# Side-chain replacements in a nanobody designed against an Actinomycetes carrier domain-containing protein

The target was a carrier domain-containing protein from Actinomycetes.

Target sequence: MTSSVHSQDVREFVLSTLATEMNVPIDRDSLTDDSPIGTSGIDLESLSLVELTLRLERQFEVKIPDSDIEAIGAMTLGQLVDDIVRRRAAA

Starting nanobody, numbered sequentially rather than by an antibody scheme: EVQLVESGGGVVQPGGSLRLSCAASGFTVSSSILYWYRQAAGIERELIASIFPSGAQYYVDSVKGRFTISRDNSENTMYLQMNSLRAEDTGLYYCAALTYDDDSNQWYKYWGQGTLVTVSS

Nothing here was measured experimentally; all structures and binding effects are computational predictions.

1. Predicted binding by the Y58I variant far surpassed that of the starting design. In the binder's CDR2, Tyr58 had rested against target Val5 and Phe60. Isoleucine kept those partners and also reached target Arg88, so a compact aliphatic side chain may have fitted this largely nonpolar patch better. Elsewhere, binder Ile33 took over from Phe52 against target Phe13, binder Tyr35 gained a hydrogen bond to target Gln59, and binder Lys64 lost its salt bridge to target Glu61. The benefit therefore need not have been purely local. This variant became the current lead.

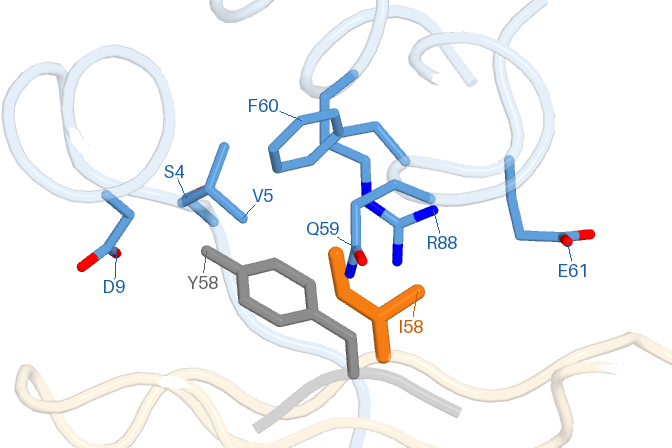
Y58I beside target Val5, Phe60 and Arg88, with the old side chain gray, the new one orange and target residues blue. These views use one predicted model apiece and draw its polar contacts as dashes; the text goes by what most predictions agree on, which may be fewer bonds.

2. With W107Y, the binder was predicted to hold the target more tightly. In the current lead, Trp107 of CDR3 lay against target Leu15, Ser16, Ala19 and Arg28. Tyrosine preserved that packing, extended it to target Glu12 and Ile26, and hydrogen-bonded to Glu12. The salt bridge from binder Lys64 also returned. Tryptophan had made a similar hydrogen bond in the starting design, so tyrosine's advantage may have been an easier fit for both its ring and its donor group. The replacement was carried forward.

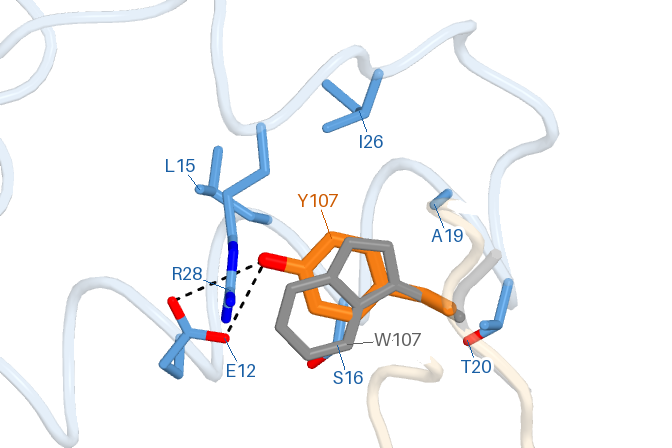
W107Y among target Glu12, Leu15, Ser16, Ala19, Ile26 and Arg28.

3. The I58M+L98P+D103S variant gained predicted affinity. Met58 kept only target Arg88 as a partner, Pro98 sat against target Ser16 as leucine had, and position 103 made no lasting contact before or after. Binder Tyr100 acquired a hydrogen bond to the backbone of target Arg28, while binder Tyr35 let go of target Gln59. Proline restricts the backbone and might have steadied CDR3, but no single replacement could be credited. All three passed into the current lead.

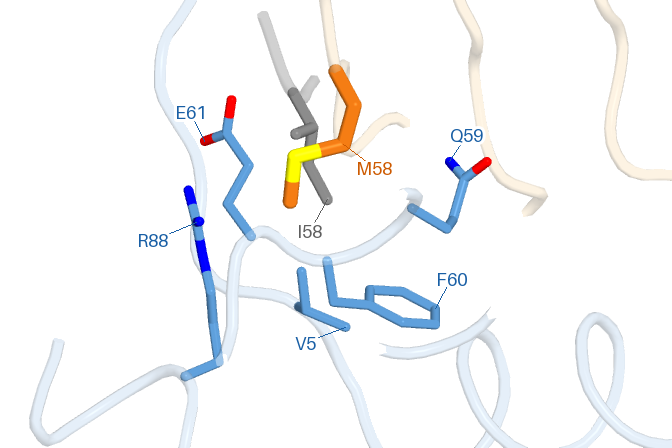
I58M near target Val5, Phe60 and Arg88.

4. F52Y+Y59H+Y100F amounted to a large predicted setback. Tyr52 retained phenylalanine's packing and added a hydrogen bond to target Gln59, while binder position 59 stayed at the fringe of the interface. Phe100 still leaned on target Arg28 but, lacking a hydroxyl, lost the bond to its backbone. Binder Tyr107 also slipped away from target Ile26. The missing hydroxyl was a plausible contributor, although its effect was not isolated. The current lead was retained.

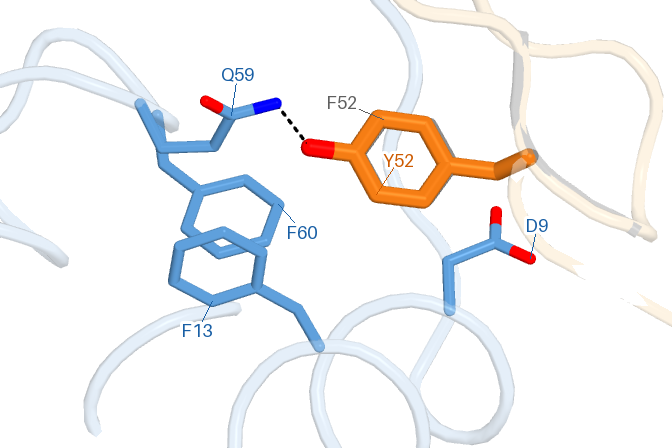
F52Y with target Asp9, Phe13, Gln59 and Phe60.

5. Introducing F52Y alone lowered the binder's computed affinity. Either ring packed against target Asp9, Gln59 and Phe60, and tyrosine again hydrogen-bonded to Gln59, so the contacts did not explain the loss. A hydroxyl must shed water to enter an interface, and the new bond may not have repaid that cost. The drop was smaller than in variant 4, suggesting that the other replacements there had added harm. Phe52 stayed.

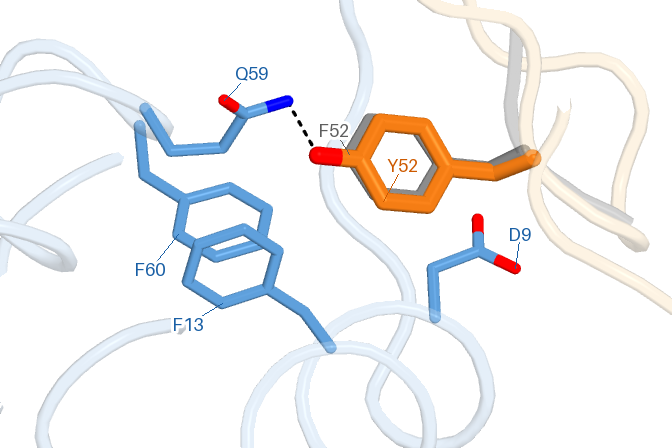
The single replacement F52Y beside target Asp9, Phe13, Gln59 and Phe60.

6. Modelled binding by the I33F variant resembled that of the current lead. Ile33 in CDR1 touched target Glu12 and Phe13, and the larger phenylalanine reached Asp9 as well. Binder Met58 traded target Arg88 for Gln59, binder Pro98 picked up target Thr20, and binder Asp61 no longer sat near the like-charged target Glu61. The site apparently had room for a ring, but the rearrangement brought no net benefit and was not kept.

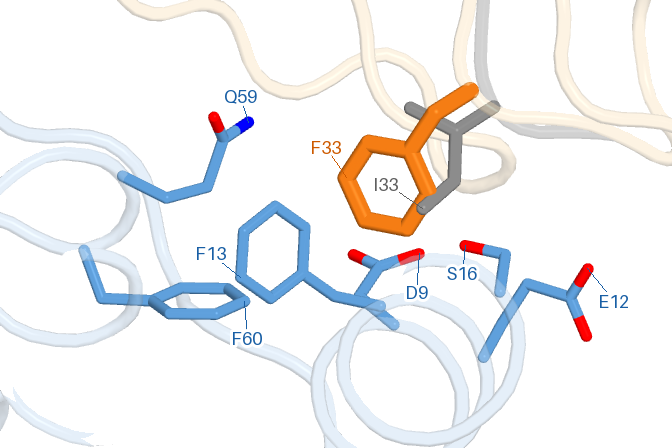
I33F near target Asp9, Glu12 and Phe13.

7. With Y108T, the binder was expected to bind much like the current lead. Both side chains merely grazed target Thr20, which probably explained why the ring was dispensable even though its neighbor, Tyr107, was closely engaged. Binder Asp102 came near target Asp29 without an evident penalty from their like charges. The replacement was not adopted.

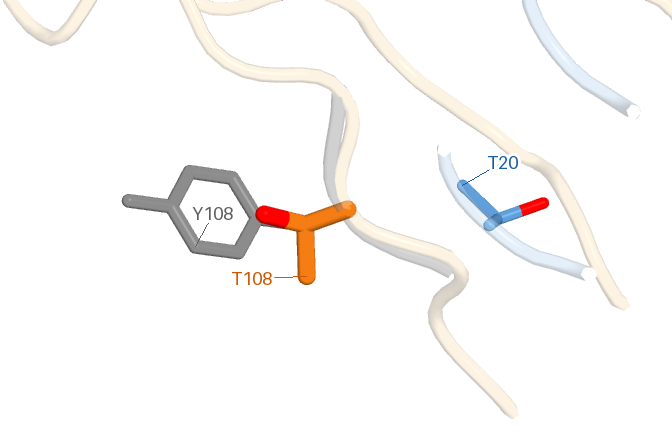
Y108T beside target Thr20.

8. The F52L variant lost predicted affinity. Leucine met the same target residues as phenylalanine, namely Asp9, Gln59 and Phe60, although binder Met58 parted from target Arg88. Having the same partners does not guarantee the same fit, and a flat ring may have covered this surface better than a branched chain. Together with F52Y, the result suggested a preference for an aromatic ring without a polar tip. The current lead stood.

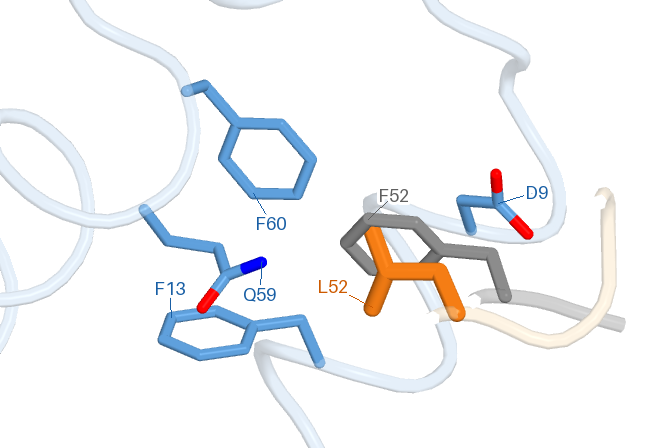
F52L among target Asp9, Phe13, Gln59 and Phe60.

9. The computed verdict on S50L+P53H+Y107Q was a severe setback. In the current lead, Ser50 hydrogen-bonded to target Gln59, Pro53 skimmed target Asp9, and Tyr107 spread across the target helix bearing Glu12. The variant could not be placed reliably on the target, so its contacts were unknown. Leucine lacks serine's hydroxyl and glutamine lacks a ring, while removing proline could have reshaped CDR2. Any of these might have mattered, and none was kept.

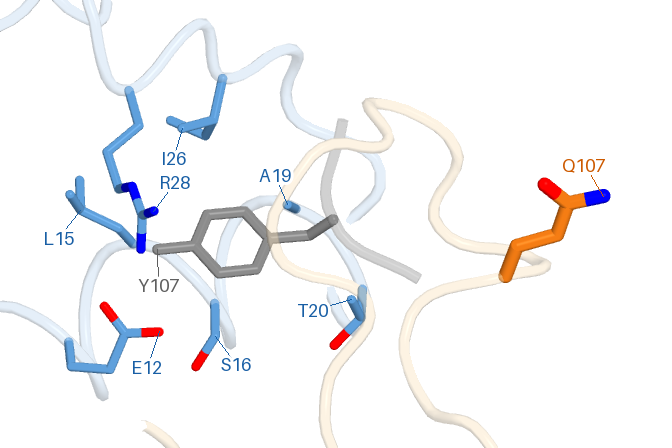
Y107Q, with the variant laid onto the earlier design's pose, near target Glu12, Leu15, Ala19 and Arg28.

10. Introducing P53K+A56S+Q57T sharply lowered predicted affinity. The original CDR2 residues had made only glancing contacts around target Ser3, Ser4 and Asp9, yet the variant yielded no trustworthy bound arrangement. Such light contacts hardly accounted for the result. One possibility was that Pro53 helped shape the turn presenting binder Phe52 and Ser54. The variant was dropped.

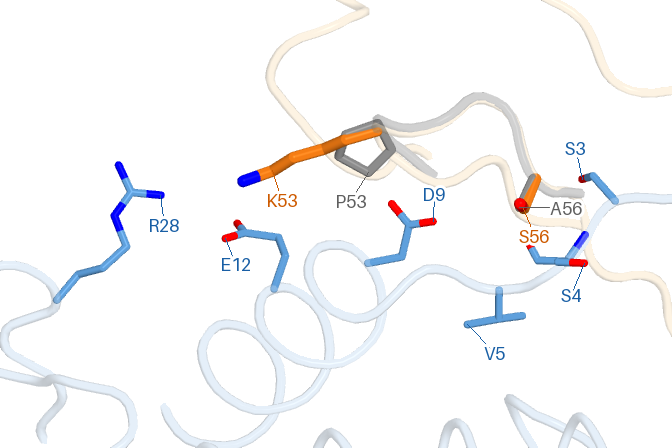
P53K+A56S superimposed on the earlier design's pose, beside target Ser3, Ser4, Val5 and Asp9.

11. Predicted binding by the S31T+P98V+Y107W variant trailed that of the current lead. Thr31 lost serine's faint contact with target Glu12, and Val98 only brushed target Ser16. Trp107 gave up the hydrogen bond to target Glu12 and the packing against Glu12 and Ile26, mirroring variant 2. Hydrogen bonds also disappeared between the backbone of binder Ser54 and target Asp9, and between binder Tyr100 and target Arg28. A new one from the backbone of binder Asp61 to target Glu61 apparently did not compensate. Blame could not be apportioned, and the current lead remained.

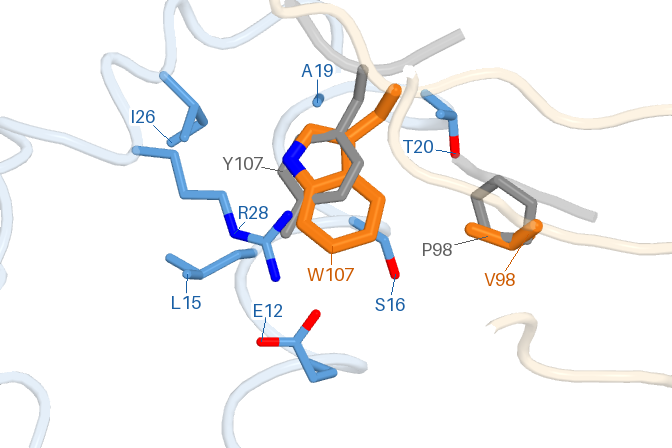
P98V+Y107W with target Glu12, Ser16, Ile26 and Arg28.

12. With Y100D, the binder was predicted to hold the target far more loosely. Aspartate still touched target Arg28 and even formed a salt bridge with it, but tyrosine's hydrogen bond to that residue's backbone was gone. Binder Met58 also lost target Arg88. Salt bridges exposed to water often contribute little, and this one seemed a poor substitute for a ring that could pack against arginine while delivering a hydroxyl to its backbone. Tyr100 was retained.

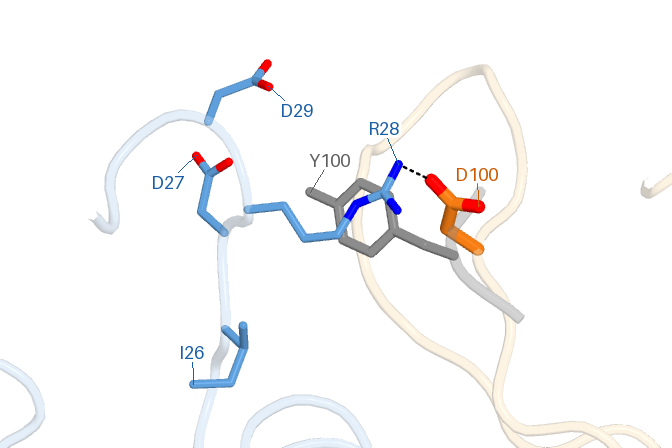
Y100D near target Ile26, Asp27, Arg28 and Asp29.

13. The A56S variant kept its modelled affinity. Alanine had lightly touched target Ser3, Ser4 and Asp9, and serine was similarly peripheral beside Ser4, His6 and Asp9. This tolerance suggested that the loss in variant 10 came from P53K, Q57T or the combination. The current lead was unchanged.

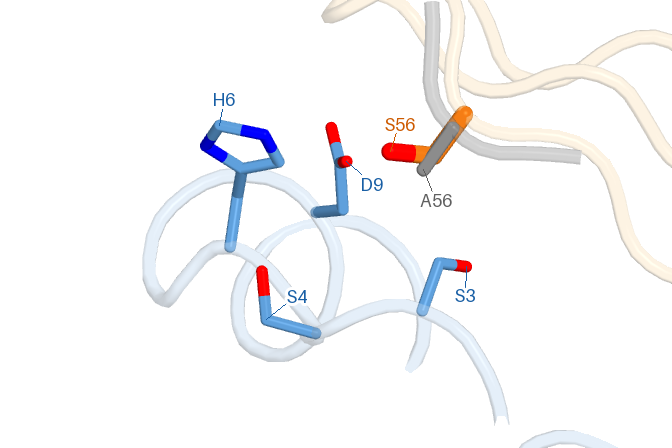
A56S beside target Ser3, Ser4, His6 and Asp9.

14. S54Y came out as a neutral change in the predictions. Ser54 had rested against target His6 and hydrogen-bonded to target Asp9 through both backbone and side chain. Tyrosine lost the side-chain bond but packed across target His6, Gln8 and Asp9, while binder Phe52 regained target Phe13. Broader packing may have offset the lost polar interaction. Serine stayed in the current lead.

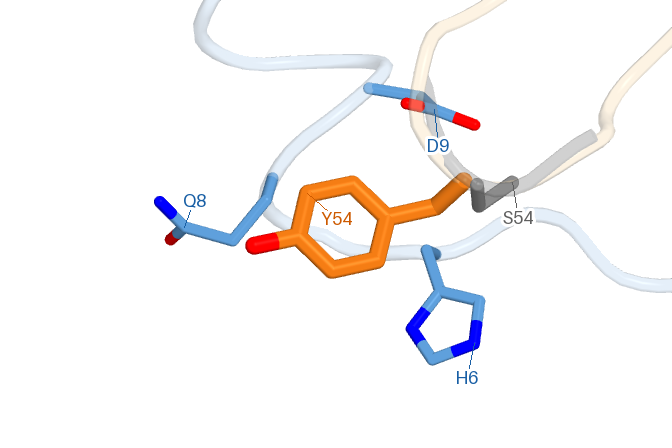
S54Y with target His6, Gln8 and Asp9.

15. Introducing F52D+P53K+Q57I greatly reduced expected affinity. No dependable model of the complex emerged, leaving only the old contacts as a guide. Aspartate removed the ring that had lain against target Asp9, Gln59 and Phe60, and would have put a negative charge near Asp9. Repulsion was plausible, but the marginally contacting Pro53 and Gln57 had also changed, as in variant 10. None of the replacements was carried forward.

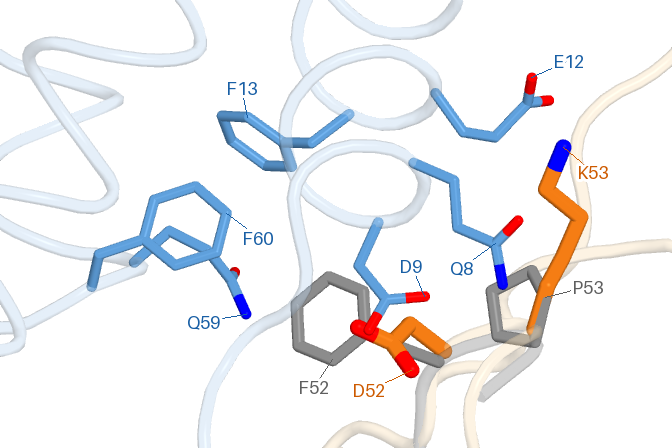
F52D+P53K overlaid on the earlier design's pose, near target Asp9, Glu12, Gln59 and Phe60.

16. Computed binding by the S54G variant fell short of that of the current lead. Glycine preserved the backbone hydrogen bond to target Asp9 but lost the side-chain bond and the contact with target His6. Unlike tyrosine, it offered no packing in exchange, which suggested that this position needed a side chain contributing in one way or the other. The replacement was set aside.

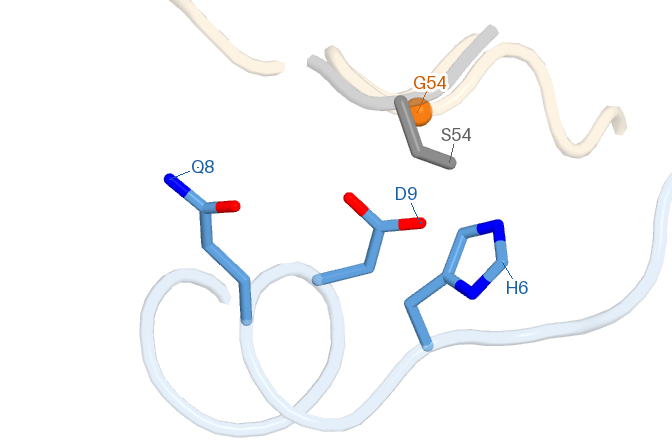
S54G beside target His6, Gln8 and Asp9.

17. With F52D+A56N+Y100R, the binder was predicted to bind much more weakly, and its position on the target was too uncertain to read contacts from. Ala56 had been peripheral, but Phe52 and Tyr100 had each proved sensitive to single replacements. In the earlier arrangement, Asp52 would have faced target Asp9 and Arg100 would have faced target Arg28, so charge repulsion may have compounded the loss of both rings. The variant was not kept.

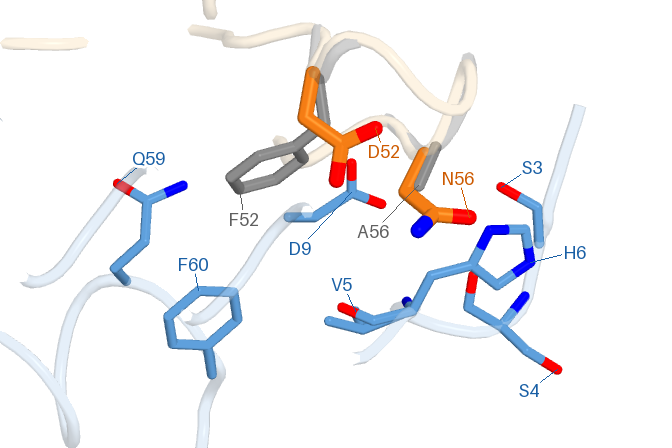
F52D+A56N placed on the earlier design's pose, near target Ser4, Asp9, Gln59 and Phe60.

The best design overall was variant 3, which differed from the start by Y58M+L98P+D103S+W107Y. Its interface was modelled with confidence, and its predicted binding was far better than that of the starting nanobody.

Final sequence: EVQLVESGGGVVQPGGSLRLSCAASGFTVSSSILYWYRQAAGIERELIASIFPSGAQMYVDSVKGRFTISRDNSENTMYLQMNSLRAEDTGLYYCAAPTYDDSSNQYYKYWGQGTLVTVSS

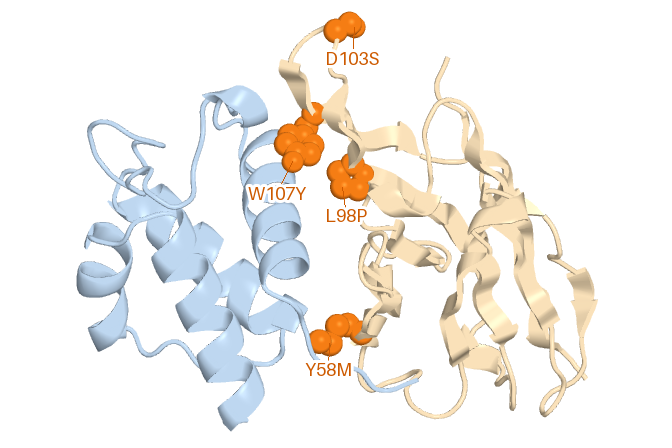
The whole final complex, with the target pale blue, the binder pale orange and the side chains that differ from the start as orange spheres.

Against this target, the predictions favored an interface carried by aromatic side chains at binder positions 52, 100 and 107. Phenylalanine at 52, against target Asp9, Gln59 and Phe60, did better than tyrosine or leucine. Tyrosine suited position 100, where it packed against target Arg28 and bonded to its backbone. It also suited 107, where it covered the helix and bonded to target Glu12. At 58, isoleucine was strongly preferred to tyrosine, while methionine was supported only in combination with Pro98 and Ser103. Position 54 called for a side chain that engaged target His6 and Asp9, as serine and tyrosine did.

Polar contacts completed the modelled interface, linking binder Ser50, Lys64 and Lys109 to target Gln59, Glu61 and Glu21 respectively, though none was tested alone. Binder positions 33, 56 and 108 tolerated the single replacements tried. The predictions argued against trading the ring at 100 for a salt bridge, adding a hydroxyl at 52, or stripping 54 to glycine. They also counselled caution with aspartate at 52 and with replacing Pro53, both of which appeared only in combined variants that fared very poorly.